Scientist: The target is a pyridoxamine 5'-phosphate oxidase family protein from Chloroflexota, possibly just one domain of it, and the binder is a nanobody.

The target sequence is: MIQLTDEMREALANALTDRLPVILAYVGPGGQPSISFRGTAQVYSDDQIAIWARNPEGGLGHALAVNPRIALLYRNPEKRLGWQFHGRARIVDDEAVRRTVYDNSPEPERGADPERKGKAMIVDVDRVIARGQTLMER

The starting nanobody is: QVQLVESGGGLVQPGGSLRLSCAASRSLLGFLGVGWYRQAPGKERESVASHDLFGDTDYADSVKGRFTISRDNAKNTVYLQMNSLKPEDTAVYYCTTTDLETLEQSWGQGTQVTVSS

Predicted starting complex, target first:
């Protein structure tokens, strides 16, 4: 069972301002792994993480349509926190979802997309790994 | 989609100092890195200094110990303090940022620094 914790919620919500942005890994064209920093990762529900995708029509959106499997990495050495999240992601254009995810994104990232041209990316979390071991699993 | 405006360039004698400023149109926390490049007449553009989101700085060998990059996140401004200036430092200096998510670089329009007697 996946039950994202209040500690994970607080950690992800502060990640960008702590200067510890989450790393997203996804499978790009031709099976090519792609990684990038994401400043907007946030707990969306008990078993979902959301990200505001500023360029939803670019390579990320196309990649997720072919292979939705992704990983997210968070690490805070000072607090000795670290999680790898495995899941399946999709781009969501629903207005209520978009509003929630955008509004819960840190101000620096909202400032990078003031016209809200992006869309929400919702990750259904399948597994959480901490310290090399499975912490929770669907 | 960030505007970068450099200022602080000018004419200075050898051994002098200048402080360059780069005002960004949005929060510096949205960039993986910020930095300064320069291009002298007849030369290719070269990196001078960089300051990443994680606090690490890097400098070209030719400026180490003389130049210092810094940032003020509250003012969305990047600085380059240039001391002990030499004629070889004469160039147009460009502020640059690297987007956190896309890794795309953005550039200012540049400010001229001339070190001459």

Where does the nanobody sit?

Colleague: On a site that includes the target's Phe37 and Arg38 in a strand, Arg19, Pro21, Arg54 and Asn55 in loops, and Pro108, Glu109 and Ala112 in a helical stretch. Numbering is sequential along each chain and follows no antibody scheme. All the structures and changes in binding are computed, and no measurement confirms them.

Scientist: With the starting design as the running best, what does p.Arg26Ile + p.Leu53Phe do?

Colleague: It gives a large predicted loss. The binder's Arg26, in CDR1, originally rests against the target's Ala112, close to the like-charged Arg54. Its Leu53, in CDR2, lies against the target's Arg19 and Pro21. The variant has no reliable placement, so its contacts are unknown. A rigid ring may fit poorly where leucine sits, but either substitution could be responsible.

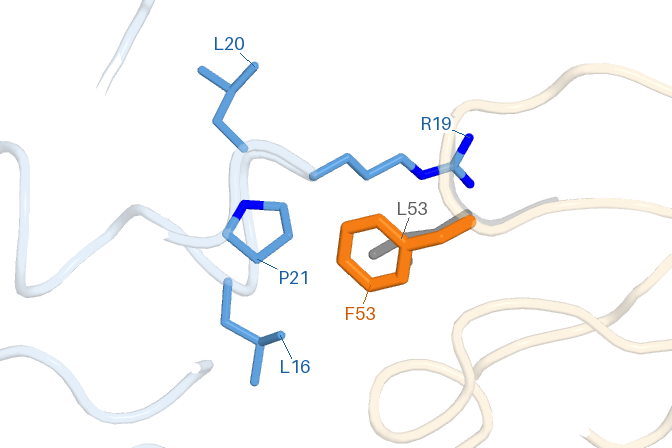
The binder's p.Leu53Phe near the target's Leu16, Arg19, Leu20 and Pro21, with the old side chain gray, the new one orange and target residues blue. Dashes in these pictures mark polar contacts in a single prediction; the text goes by what most predictions agree on, which may be fewer bonds.

Scientist: What about p.Leu53Gln + p.Leu100Ile?

Colleague: That comes out far behind in the prediction. The binder's Leu100, in CDR3, nestles against the target's Pro21 and Phe37, so both leucines meet the same proline. Glutamine brings a polar amide to this patch, and isoleucine moves a branch next to the backbone. Either might spoil the fit, though the pose is too uncertain to tell.

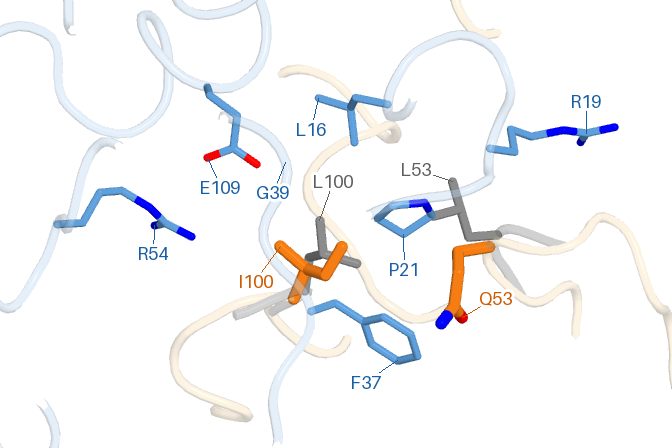
The binder's p.Leu53Gln + p.Leu100Ile, with target residues including Arg19, Pro21 and Phe37.

Scientist: And p.Leu53Arg by itself?

Colleague: It scores far below the running best, with no dependable pose. Arginine would put a positive charge beside the target's Arg19. Since phenylalanine and glutamine also appear in losing variants, my broader inference is that this spot suits leucine's size and nonpolar character.

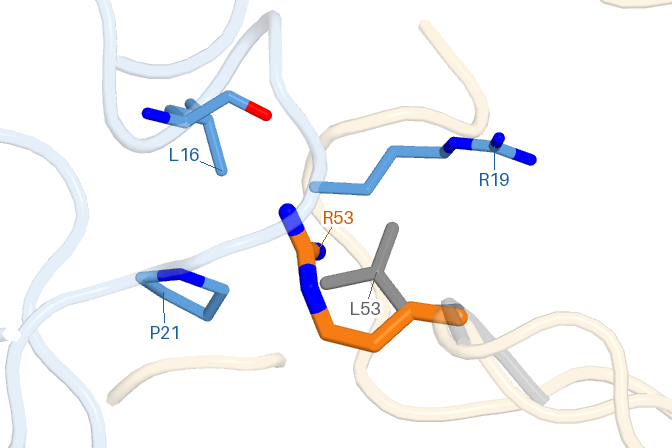
The binder's p.Leu53Arg, laid onto the earlier design's pose, with the target's Leu16, Arg19 and Pro21.

Scientist: How does p.Arg26Asn fare?

Colleague: It is a predicted loss, and the binder's position becomes uncertain. Removing a positive charge near the target's Arg54 might seem helpful, but asparagine is also much shorter. It may fail to reach Ala112 as arginine does.

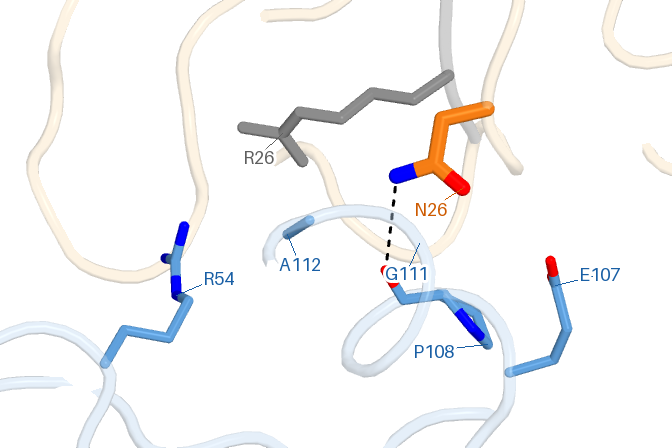
The binder's p.Arg26Asn, with target residues including Arg54, Gly111 and Ala112.

Scientist: What happens with p.Glu101Arg?

Colleague: The predicted loss is large. The binder's Glu101, in CDR3, lies against the target's Arg38 and Arg54 and forms salt bridges with both, although the like-charged Glu109 is nearby. No convincing pose emerges for the variant. Reversing the charge presumably turns attraction to those arginines into repulsion.

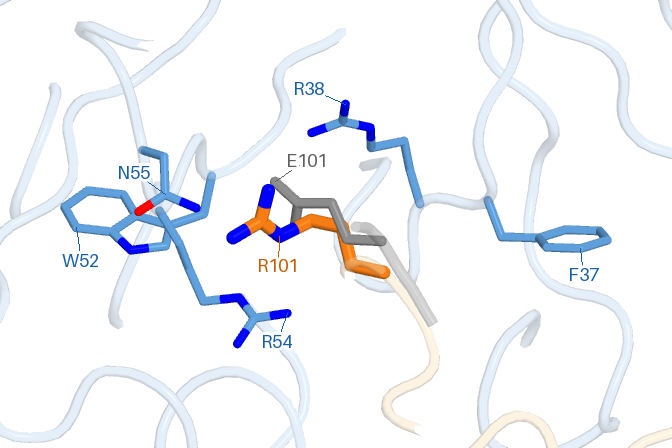
The binder's p.Glu101Arg, with target residues including Arg38, Arg54 and Asn55.

Scientist: Take p.Arg26Pro + p.Ser27Asp.

Colleague: The pair comes out behind in the prediction, without a settled pose. In the running best, the binder's Arg26 touches the target's Ala112, and its Ser27 touches Pro108. Proline restricts the backbone, while aspartate adds a charge against a nonpolar ring. Both could unsettle CDR1, and their effects cannot be separated.

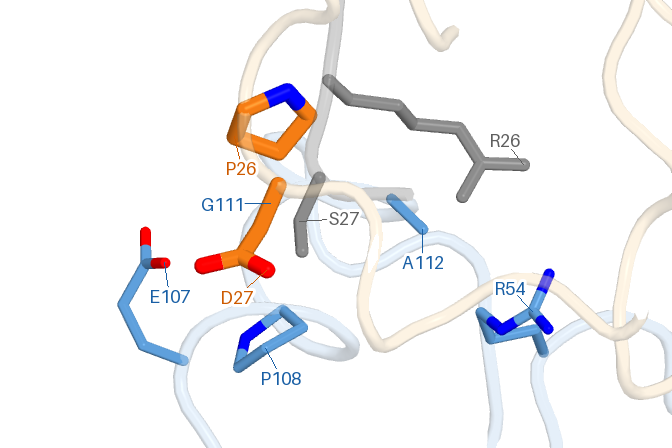
The binder's p.Arg26Pro + p.Ser27Asp, with target residues including Arg54, Pro108 and Ala112.

Scientist: Where does p.Leu100Val + p.Glu101Tyr land?

Colleague: It scores far below the running best. Valine has less reach than leucine toward the target's Pro21 and Phe37, and neutral tyrosine cannot keep glutamate's salt bridges to Arg38 and Arg54. Those are plausible costs, but there is no trustworthy pose to confirm either.

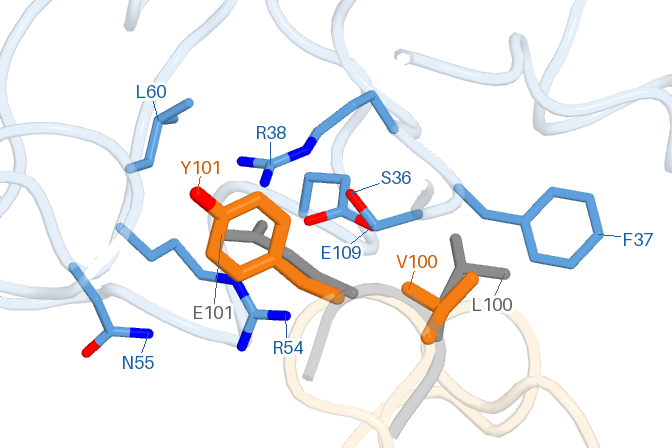
The binder's p.Leu100Val + p.Glu101Tyr, laid onto the earlier design's pose, with target residues including Phe37, Arg38 and Arg54.

Scientist: What does p.Gly33Ile + p.Thr102Asp give?

Colleague: A predicted gain, so both substitutions carry forward in the new running best. The contacts do not explain it. The binder's position 33, in CDR1, has no lasting contact with the target as either residue, and position 102, in CDR3, only grazes the target's Asn55 before and after. Isoleucine might steady the binder's loops, or aspartate might suit the arginine-rich site, but neither can take the credit.

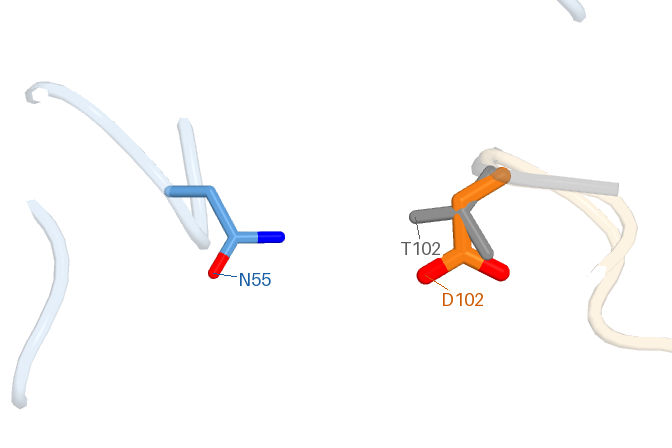
The binder's p.Thr102Asp beside the target's Asn55.

Scientist: On that background, how about p.Asp56Gly + p.Leu103Gly?

Colleague: The prediction is about level, so the running best stays. The binder's Asp56 in CDR2 and Leu103 in CDR3 make no consistent contact with the target, and neither do the glycines. Removing these side chains apparently takes little from the interface.

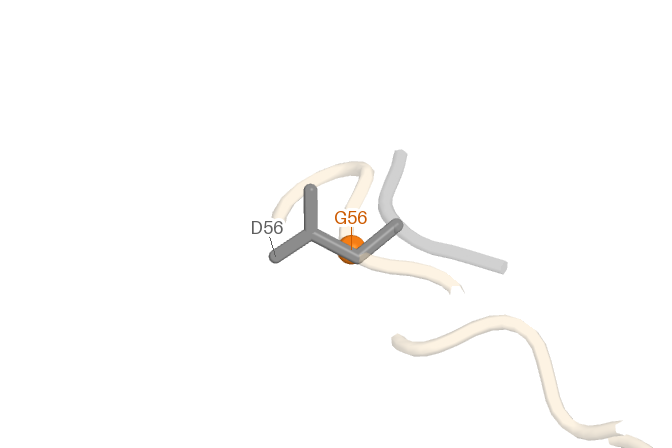
The binder's p.Asp56Gly, with no target residue close enough to be drawn.

Scientist: And p.Arg26Lys + p.Phe54Tyr?

Colleague: That variant comes out far behind in the prediction, with its placement in doubt. The binder's Phe54, in CDR2, ordinarily sits against the target's Phe37, and tyrosine adds a hydroxyl that may be hard to accommodate there. Lysine keeps the charge of the binder's Arg26 but changes the shape offered to the target's Ala112. Both look conservative, and either or both could be the cause.

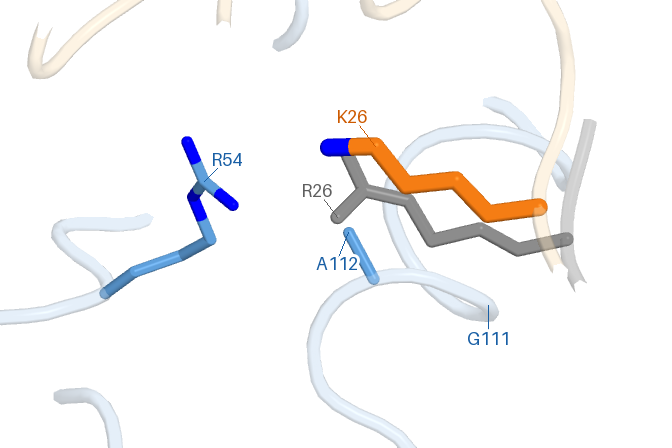
The binder's p.Arg26Lys, with the target's Arg54, Gly111 and Ala112.

Scientist: What is the effect of p.Gln105Arg?

Colleague: There is essentially no predicted change, and it is not kept. This CDR3 position of the binder stays clear of steady contact with either side chain, which probably explains why the added charge is tolerated.

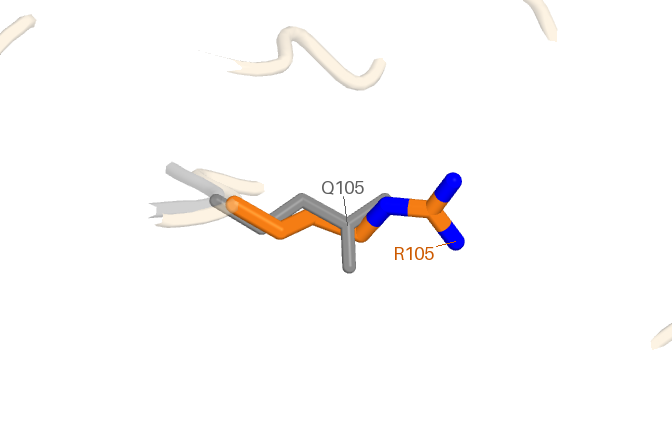
The binder's p.Gln105Arg, with no target residue near enough to show.

Scientist: What about p.Leu103Gly alone?

Colleague: It scores about the same as the running best. Neither leucine nor glycine engages the target here, in line with the earlier pair containing this substitution.

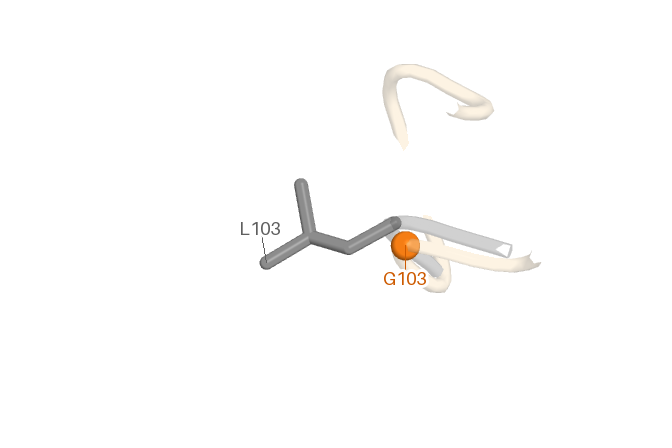
The binder's p.Leu103Gly, with no target residue within drawing range.

Scientist: How does p.Asp99Ala turn out?

Colleague: It brings a predicted loss. The binder's Asp99, in CDR3, forms a salt bridge with the target's Arg54, whereas alanine holds no contact. The binder's Glu101 also stops packing against Arg54. I infer that the aspartate both attracts this arginine and helps position it for the glutamate.

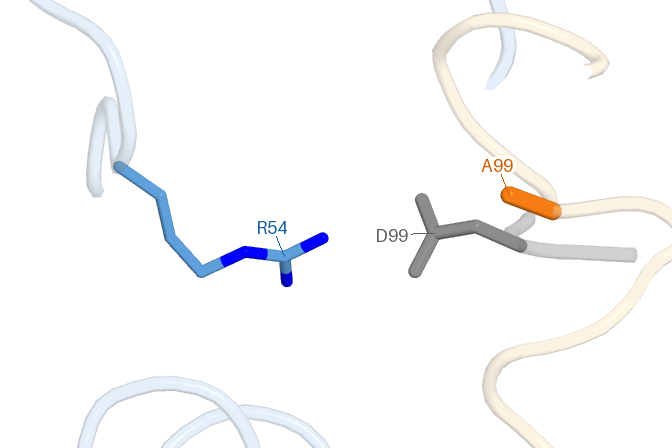
The binder's p.Asp99Ala with the target's Arg54.

Scientist: And p.Leu103Tyr?

Colleague: The prediction shows a near tie, leaving the running best in place. The aromatic ring finds no stable partner on the target, just as leucine finds none. Size seems to matter little at this position.

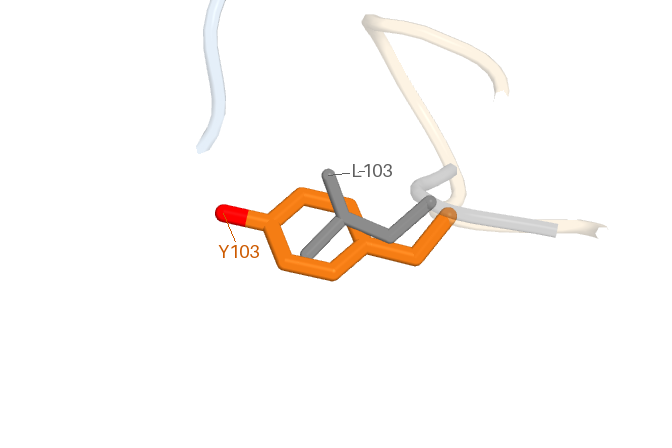
The binder's p.Leu103Tyr, with no target residue close enough to appear.

Scientist: What comes of p.Leu32Pro?

Colleague: A large predicted loss. The binder's Leu32, in CDR1, joins its Phe54 and Leu100 around the target's Phe37. Proline is shorter, lacks a backbone NH and could reshape the loop. With no credible pose, lost packing and a distorted backbone both remain possible explanations.

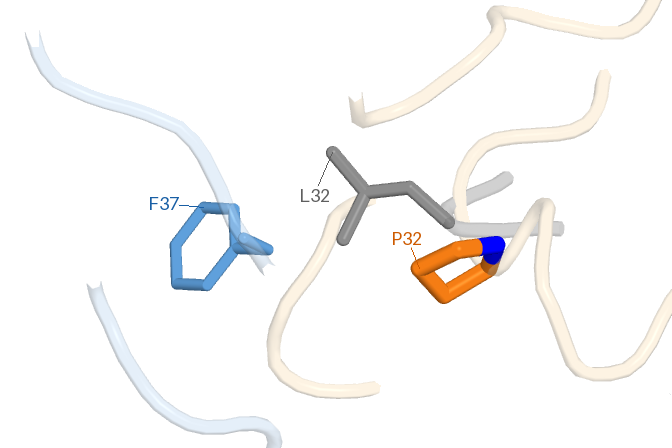
The binder's p.Leu32Pro with the target's Phe37.

Scientist: How does p.Asp102Thr + p.Leu103Glu compare?

Colleague: It scores roughly even with the running best and is not carried forward. The restored threonine brushes the target's Asn55 as aspartate does, and the new glutamate makes no regular contact. The binder's Glu101 gains a hydrogen bond to the backbone of the target's Arg54, without a clear predicted benefit. Aspartate at 102 thus seems dispensable here, although the glutamate next door may be standing in for its charge.

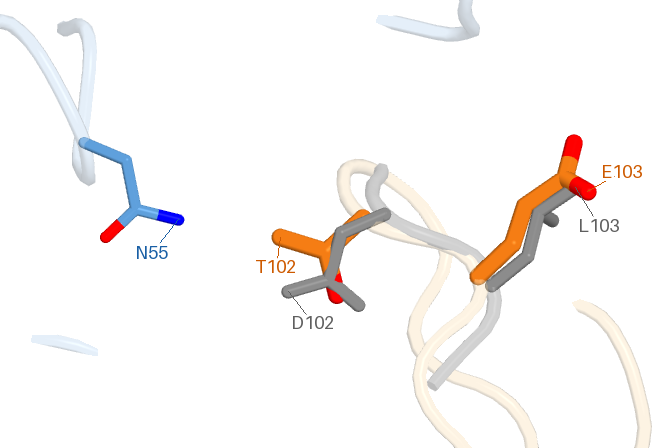
The binder's p.Asp102Thr + p.Leu103Glu with the target's Asn55.

Scientist: What about p.Arg26Tyr + p.Asp102His?

Colleague: It comes out behind in the prediction. Tyrosine lies against the target's Gly111 as well as Ala112 and removes the like-charge pairing with Arg54. Histidine only skims Asn55, as aspartate does. These contacts do not account for the loss. Every variant replacing the binder's Arg26 has fallen behind, but here losing the negative charge at 102 could also matter.

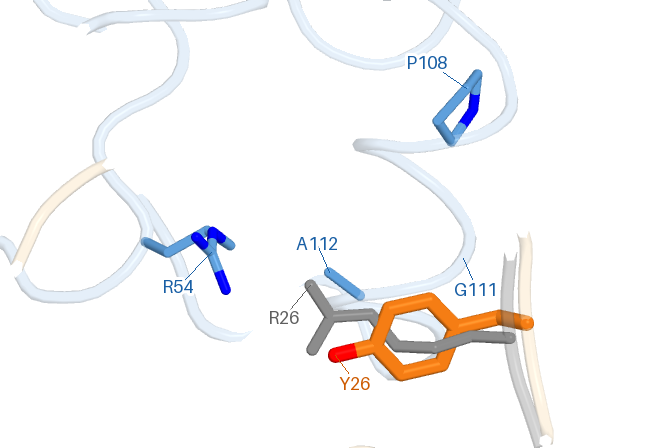
The binder's p.Arg26Tyr, with the target's Arg54, Pro108, Gly111 and Ala112.

Scientist: And what does p.Gly30Thr do?

Colleague: It gives a predicted gain and becomes the running best. The binder's Gly30, in CDR1, makes only glancing contact with the target's Pro108 and Glu109. Threonine packs against both and against Ala112, and its backbone hydrogen-bonds to the target's Arg54. In CDR3, Asp99 gains a hydrogen bond to the target's Asn55, while Glu101 gains packing against Ala53 and a hydrogen bond to the backbone of Arg54. A small branched side chain probably fills space that glycine leaves open and steadies the loop, helping CDR3 settle too.

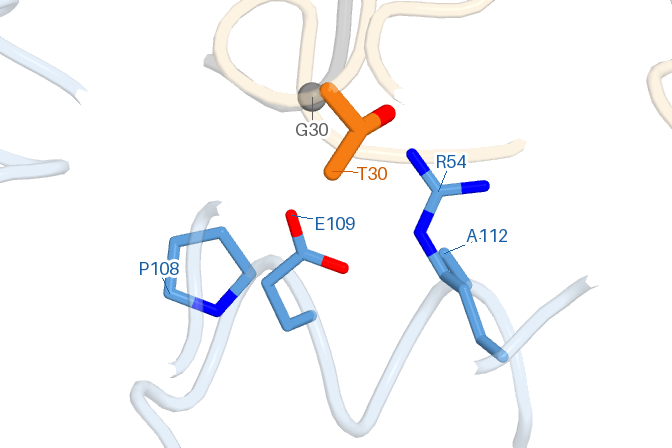
The binder's p.Gly30Thr, with the target's Arg54, Pro108, Glu109 and Ala112.

Scientist: Which design is best overall?

Colleague: The one carrying p.Gly30Thr + p.Gly33Ile + p.Thr102Asp. It scores far above the start in the prediction, though its modelled interface is only moderately confident and real binding is unknown.

Its sequence is: QVQLVESGGGLVQPGGSLRLSCAASRSLLTFLIVGWYRQAPGKERESVASHDLFGDTDYADSVKGRFTISRDNAKNTVYLQMNSLKPEDTAVYYCTTTDLEDLEQSWGQGTQVTVSS

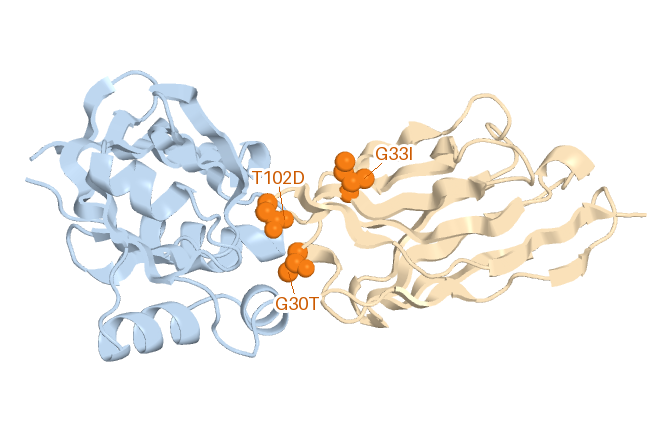
The whole final complex, with the target pale blue, the binder pale orange and the side chains that differ from the start as orange spheres.

Scientist: So what does this target want from a binder?

Colleague: The predictions favor a nonpolar cluster next to an acidic CDR3. The binder's Leu32, Phe54 and Leu100 surround the target's Phe37, Leu53 and Leu100 cover Pro21, and Leu53 also meets Arg19. The evidence is most direct for Leu32 and Leu53, since the other two change only in pairs.

Negative side chains are favored at 99 and 101. In the final model, Asp99 forms a salt bridge with the target's Arg54, and Glu101 forms one with Arg38 while hydrogen-bonding to the backbone of Arg54 and Asn55. Asp102 also hydrogen-bonds to Asn55, though its predicted benefit is never separated from that of Ile33.

Against the target's helical stretch, the predictions favor threonine over glycine at 30, alongside Ser27 and Leu29 on Pro108, and keeping Arg26 on Ala112 despite the nearby like charge. They argue against arginine at 53 or 101, proline at 32 and removing the acid at 99. The binder's positions 56, 103 and 105 tolerate the substitutions tried but show no predicted gain.